Engineer: The target is ribulose-phosphate 3-epimerase, an enzyme of the pentose phosphate pathway, and the binder is a nanobody, numbered sequentially along its chain.

Target: MNKFIAPSLLAADFGNLQRDIEMINKSEADWFHIDVMDGVFVPNISFGMPVIKAIKKHAKKTLDVHLMIVDPDRFIEDFKNVGADILTVHYEACPHLHRTIQAIKAQGMKAGVSLNPHTPIAVLEDIITDLDLVLLMSVNPGFGGQSFIENTYKKVEQEQLKALIEFSSSNALIEVDGGVTDENIEKLSKVGVDAFVAGNFVFKSKNPLKTISDLKKLAIG

Starting nanobody: QVQLVESGGGSVQPGESLRLSCQASGRTVSDMYMAWYRQAPGKQRELVARIYGTGYTKYGDSAWGRFTISRDNTRNTVYLQMTSLNVEDTAVYYCNGVGISEGLPGRIDNYWGRGTQVTVSS

Computed backbone of the complex, before any changes:
Amino acid sequence: MNKFIAPSLLAADFGNLQRDIEMINKSEADWFHIDVMDGVFVPNISFGMPVIKAIKKHAKKTLDVHLMIVDPDRFIEDFKNVGADILTVHYEACPHLHRTIQAIKAQGMKAGVSLNPHTPIAVLEDIITDLDLVLLMSVNPGFGGQSFIENTYKKVEQEQLKALIEFSSSNALIEVDGGVTDENIEKLSKVGVDAFVAGNFVFKSKNPLKTISDLKKLAIG
Amino acid sequence: QVQLVESGGGSVQPGESLRLSCQASGRTVSDMYMAWYRQAPGKQRELVARIYGTGYTKYGDSAWGRFTISRDNTRNTVYLQMTSLNVEDTAVYYCNGVGISEGLPGRIDNYWGRGTQVTVSS
């Protein structure tokens, strides 16, 4: 199974964004992870269409767009037009989830669903065959990194997300966002995680290219 | 060792009903995703019915409206109630269970029973 490293541009230097994009282009990373936050679904605002369009201009790898926004149906076509390749919405933001997933796919994007830490994977049973990606969120940002990793293991191992995917003959990949480091990526990979979002661990390291290469090696095993 | 043992197959005439049972041992049916498949002579194995952890069910095209999958956790058994049988339902019916391996992280265990023959003929 392929393993994907997805540096999160939320942790990049926005004053030198082109430089950071070009560093990721040269790296062994597979995707650009892009977090869109509206200040309503989550208590922070990040960036939107104009910044993503600028990223697309320079990025040579997949744009993995994660929407932490209310009512994402409003913007599905817009995110396609600015260059999203994968569009992930939160289950908790989509009262008509099947319709939302079909609308994403109709635009030619891969469709993903993210679950907040306390939402059980059982909510995906009737839609998992329509998904390309399941994104597992860590616990609250103020909580220690070890607890983030254990909640992810709960969903993958105890709730058996990988078995649900296999049983349903789904092609969905499992992505984890929050707390990924060289200390945990190997175990995350062994339990069935396919894609690994890393932010500050990459961008605050002394040598981001080497950090990404080391993460990729550990994820592959 | 996990085992799935099917029973309840047999010969019936068109229009009749059968109830298949799949008794699990070594692992609870609530700890696995459970399904029925069938394979007719000269054909590929095909899905008949799935039952998920919440009780959500999904059916193959040939079974929809005529067959019902159910689970009894206290008996550790999965059932397939088949009604309005026709000659095209003649096949070996297999019980399937899927879960994460209890001994190997990230591994999927995919259990199959030996099957039970259903024959529909006049």

Where is the site?

Analyst: It is a mostly helical surface, with hydrophobic Ala163, Leu164 and Phe167 among polar residues such as Glu125, Gln160 and Ser168. All structures and binding outcomes here are model predictions, not measurements.

Engineer: The first step combines Y33M in CDR1 with G106Y in CDR3. What happens?

Analyst: It underperforms badly in silico. Binder Tyr33 originally rests on the target's Ala163, Leu164 and Phe167, while Gly106 grazes Lys190, Val191 and Gly192. The variant has no reliable pose, and either the lost ring or the added bulk could be responsible.

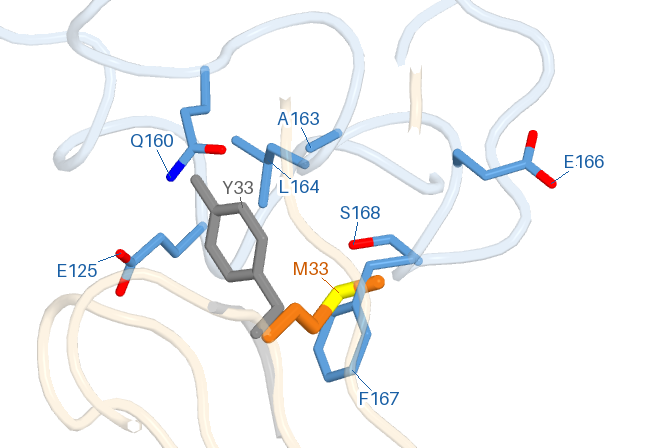
Y33M overlaid on the parent pose near Ala163, Leu164 and Phe167, with the old side chain gray, the new one orange and target residues blue. Each close-up shows one of several predicted models, with close polar atoms joined by dashes; only those that persist from model to model count as bonds in the text.

Engineer: What about I100P in CDR3?

Analyst: That underperforms the parent sequence in silico. Binder Ile100 lies against target Gln160 and Ala163, and its backbone hydrogen-bonds to Gln160. Proline keeps only the Gln160 packing, and binder Arg27 also loses its bond to that residue. Proline's rigid backbone, which has no amide hydrogen, probably suits this spot poorly.

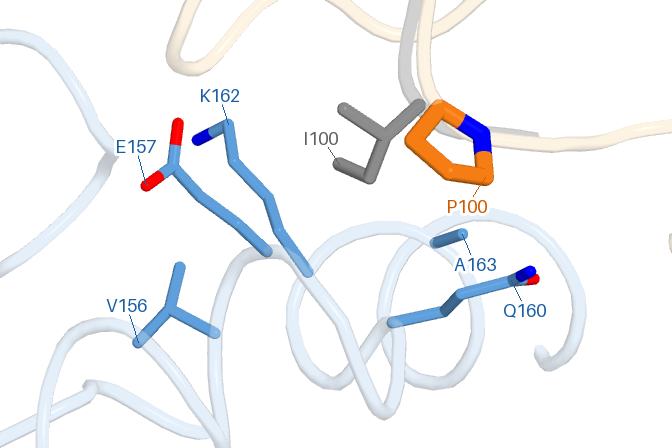
I100P beside target Gln160 and Ala163.

Engineer: And Y33V by itself?

Analyst: It underperforms by a wide margin in silico, and the model cannot place it with confidence. This substitution isolates binder position 33, suggesting that a short, branched side chain cannot replace a broad ring across the target's Ala163, Leu164 and Phe167.

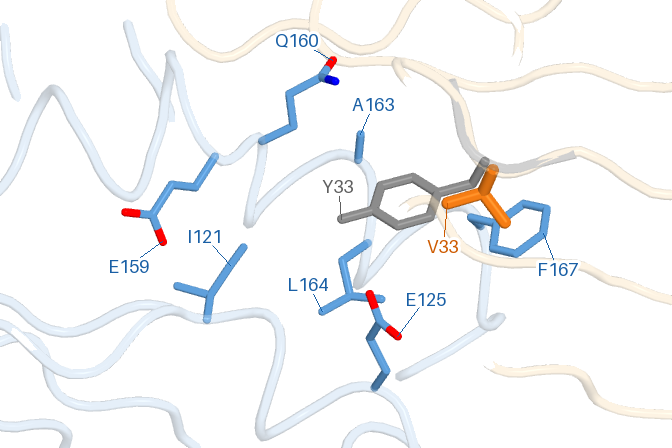
Y33V overlaid on the parent pose near target Ala163, Leu164 and Phe167.

Engineer: How does Y33A fare with G53D in CDR2?

Analyst: The pair heavily underperforms in silico, leaving no trustworthy pose. Alanine removes the ring from the hydrophobic patch. Aspartate adds negative charge where binder Gly53's backbone bonds to the target's acidic Glu125. Both are plausible liabilities, but this step cannot separate them.

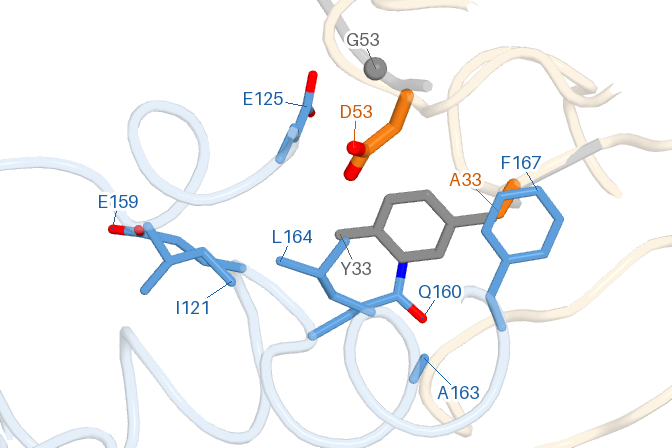
Y33A and G53D overlaid on the parent pose near target Glu125, Leu164 and Phe167.

Engineer: What does K58N do in CDR2?

Analyst: It outperforms the parent sequence in silico and is carried forward. Binder Lys58 only brushes target Thr129, and asparagine makes no lasting contact. A long, charged side chain at the rim gives way to a shorter, neutral one, but the contacts do not explain the gain.

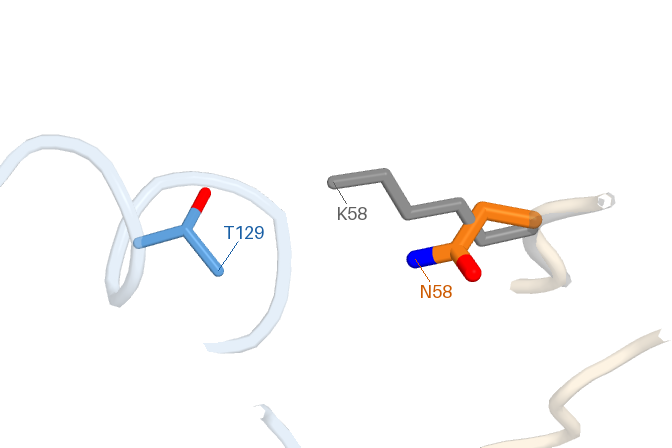
K58N near target Thr129.

Engineer: And P105F in CDR3?

Analyst: In silico, it underperforms sharply. Binder Pro105 skims the target's Glu157, Lys190 and Val191. Phenylalanine settles against Lys155, Lys187 and Val191, but binder Asp31 loses its backbone hydrogen bond to Gln160. Proline may hold the loop in a useful shape that extra packing cannot make up for.

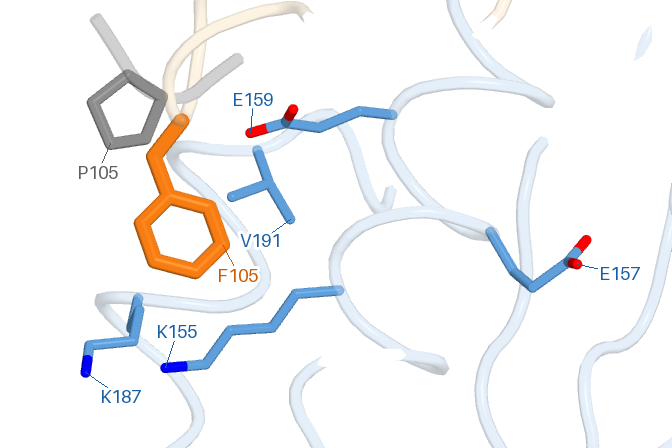
P105F with target Lys155, Lys187 and Val191.

Engineer: Suppose Y33N is paired with G99R in CDR3?

Analyst: That underperforms severely in silico, with no dependable pose. Asparagine is small and polar, an unlikely match for the hydrophobic patch under binder Tyr33. Gly99 has only slight contact with target Gln160 and Ala163, and arginine's own effect cannot be read from this pair.

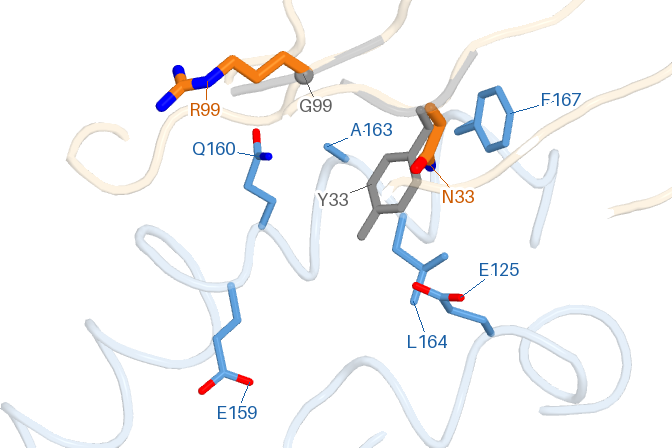
Y33N and G99R overlaid on the parent pose near target Gln160, Ala163 and Phe167.

Engineer: What about G53L in CDR2 with I108V in CDR3?

Analyst: Together they outperform the parent sequence in silico, and both are kept. Binder Leu53 retains the backbone bond to target Glu125, and the smaller Val108 still rests on Lys162, Ala163 and Glu166. Elsewhere, binder Thr54 gains packing on Ala122, and Asp31's side chain picks up a hydrogen bond to Gln160. The fit may be snugger, though neither substitution can be credited alone.

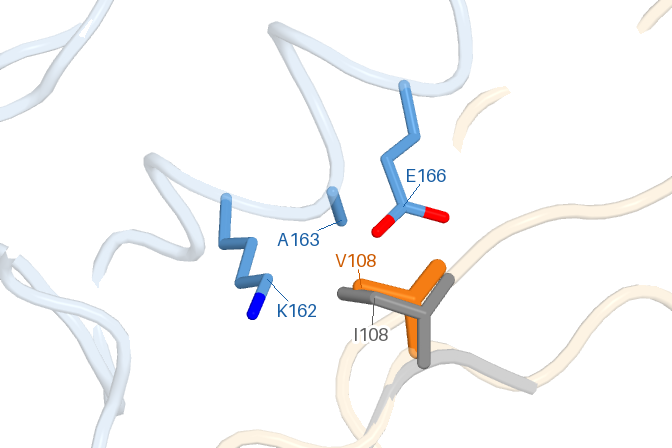
I108V against target Lys162, Ala163 and Glu166.

Engineer: How about Y33L with Y56K in CDR2?

Analyst: This variant greatly underperforms in silico and has no credible pose. Leucine is hydrophobic but lacks binder Tyr33's flat face. Lysine might seem suited to the target's acidic Glu125 and Asp126, yet it removes the Tyr56 ring that lies against them. With two rings gone, the cause is ambiguous.

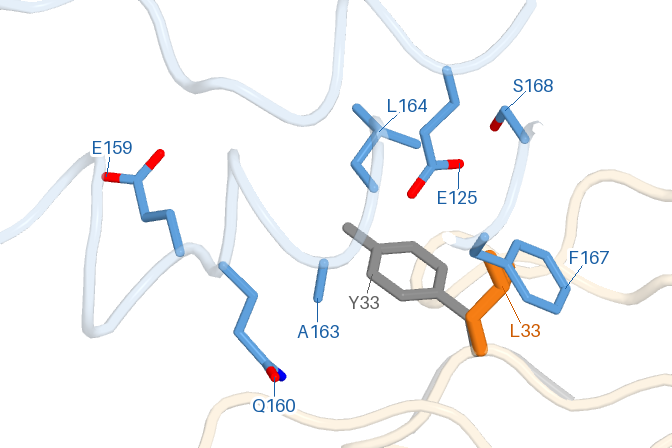
Y33L overlaid on the parent pose near target Ala163, Leu164 and Phe167.

Engineer: And I100S?

Analyst: It roughly matches the parent sequence in silico, and isoleucine stays. Serine gives up packing on target Ala163 but keeps both the packing and the backbone bond with Gln160. It adds a hydrogen bond to Glu157's backbone, while binder Leu53 gains contact with Gln160. Taken with proline, this suggests the backbone bond matters more here than a hydrophobic side chain.

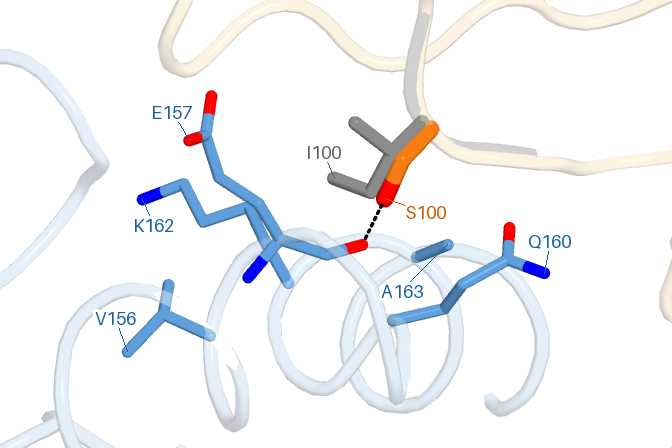
I100S with target Glu157, Gln160 and Ala163.

Engineer: What comes of Y33A with V108M?

Analyst: A large drop: it underperforms in silico, and its placement is uncertain. Methionine is longer than binder Val108 and might crowd target Lys162, Ala163 and Glu166. However, every variant lacking Tyr33 has lost its pose, so the missing ring could be explanation enough.

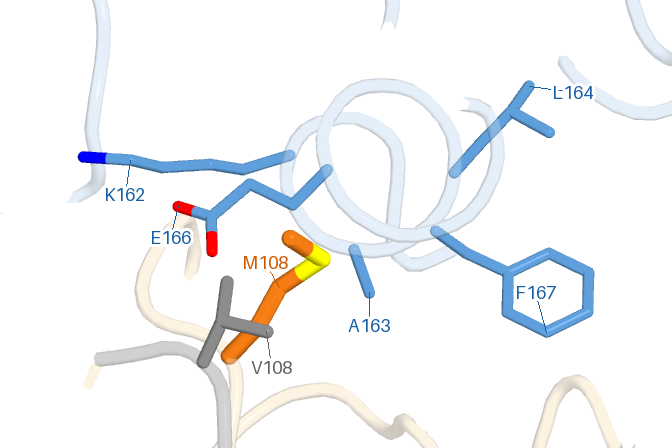
V108M overlaid on the parent pose near target Lys162, Ala163 and Glu166.

Engineer: And M34R in CDR1?

Analyst: It underperforms in silico. Both methionine and arginine make only glancing contact with target Phe167, so the interface offers no explanation. This position usually points into a nanobody's core, where a charge could disturb the fold.

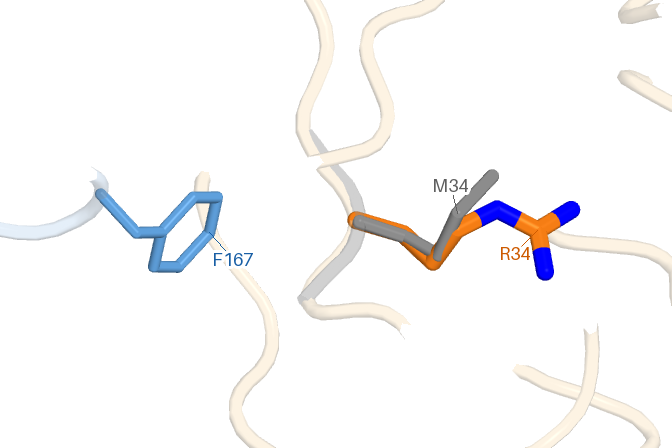
M34R near target Phe167.

Engineer: What does G99R do alone?

Analyst: It outperforms the parent sequence in silico and is retained, which points to Y33N as the likelier problem in the earlier pairing. Like glycine, binder Arg99 hardly meets target Gln160 and Ala163, and Asp31 loses its side-chain bond to Gln160. Arginine might restrain the loop or complement the nearby acidic surface, but no new contact accounts for the gain.

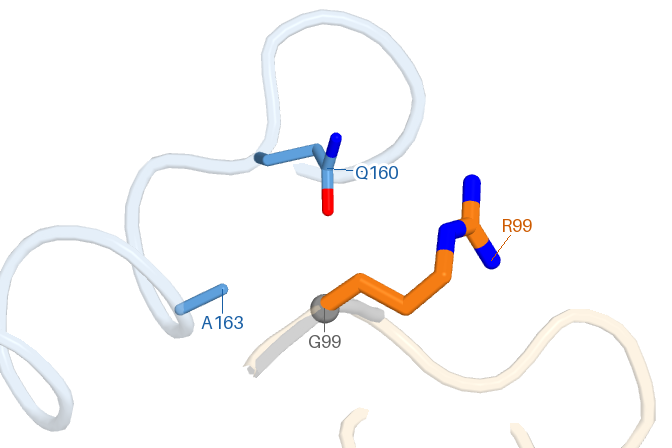
G99R near target Gln160 and Ala163.

Engineer: How does G106E fare?

Analyst: It underperforms by a long way in silico. Binder Gly106 sits lightly by the target's Lys162, Lys190, Val191 and Gly192. Despite those lysines, glutamate finds no stable partner, and the pose shifts. Binder Ile100 comes off Ala163, and Pro105 off Lys190. The loop may need glycine's small size or backbone freedom.

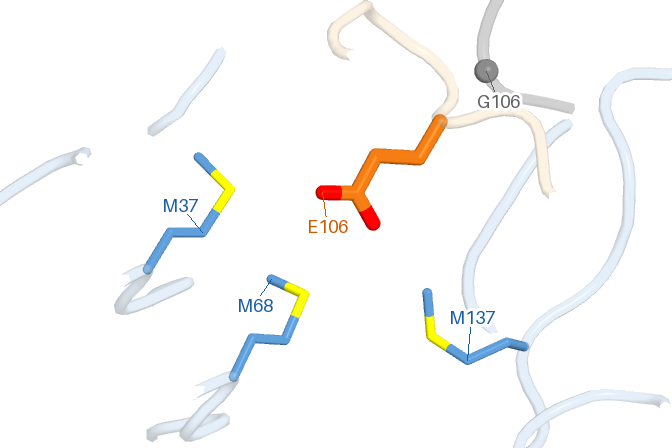
G106E, with the parent binder overlaid on the new pose and target Met37, Met68 and Met137 drawn.

Engineer: And R50W in CDR2?

Analyst: In silico, it underperforms drastically. Binder Arg50 lies against target Phe167 and Ser168 and hydrogen-bonds to both backbones, whereas tryptophan keeps only the Phe167 packing. Binder Tyr52 trades its bond to Ser168 for bonds to Asp126 and Glu125's backbone, and Tyr33 gains one to Glu159's backbone. Meanwhile, Leu53 and Thr54 lose their backbone bonds to Glu125. Arginine's reach and multiple donors probably help keep CDR2 seated.

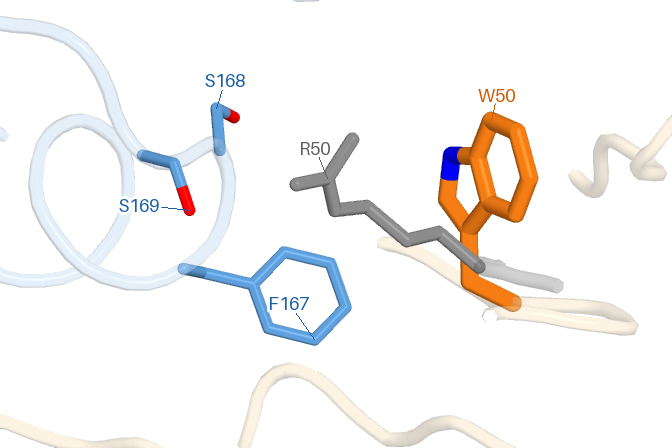
R50W with target Phe167, Ser168 and Ser169.

Engineer: Which design is best overall?

Analyst: The one carrying G53L, K58N, G99R and I108V. It far outperforms the starting nanobody in silico, with a confidently predicted interface.

Final nanobody: QVQLVESGGGSVQPGESLRLSCQASGRTVSDMYMAWYRQAPGKQRELVARIYLTGYTNYGDSAWGRFTISRDNTRNTVYLQMTSLNVEDTAVYYCNGVRISEGLPGRVDNYWGRGTQVTVSS

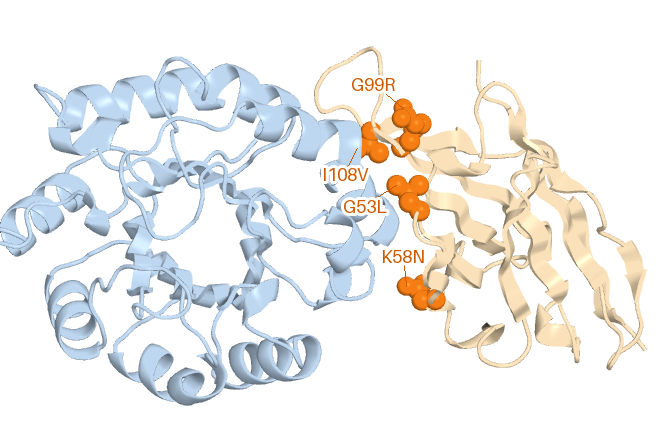
The final complex, with the target pale blue, the binder pale orange and side chains that differ from the start as orange spheres.

Engineer: What does this target want from a binder?

Analyst: The predictions favor a tyrosine at binder position 33 across the target's Ala163, Leu164 and Phe167, with Ala35, Tyr52 and Val98 also surrounding Phe167. They favor arginine at 50, bonding to the backbone of Phe167 and Ser168. Binder Leu53 and Thr54 hydrogen-bond to target Glu125, with Tyr56 packed alongside, while the backbones of Asp31 and Ile100 hold Gln160. Position 100 accepts isoleucine or serine.

At the margins, they favor Asn58, Arg99 and the pairing of Leu53 with Val108, along with the original Met34, Pro105 and Gly106. They disfavor smaller, non-aromatic residues at 33, charge at 34, tryptophan at 50, proline at 100, phenylalanine at 105 and glutamate at 106.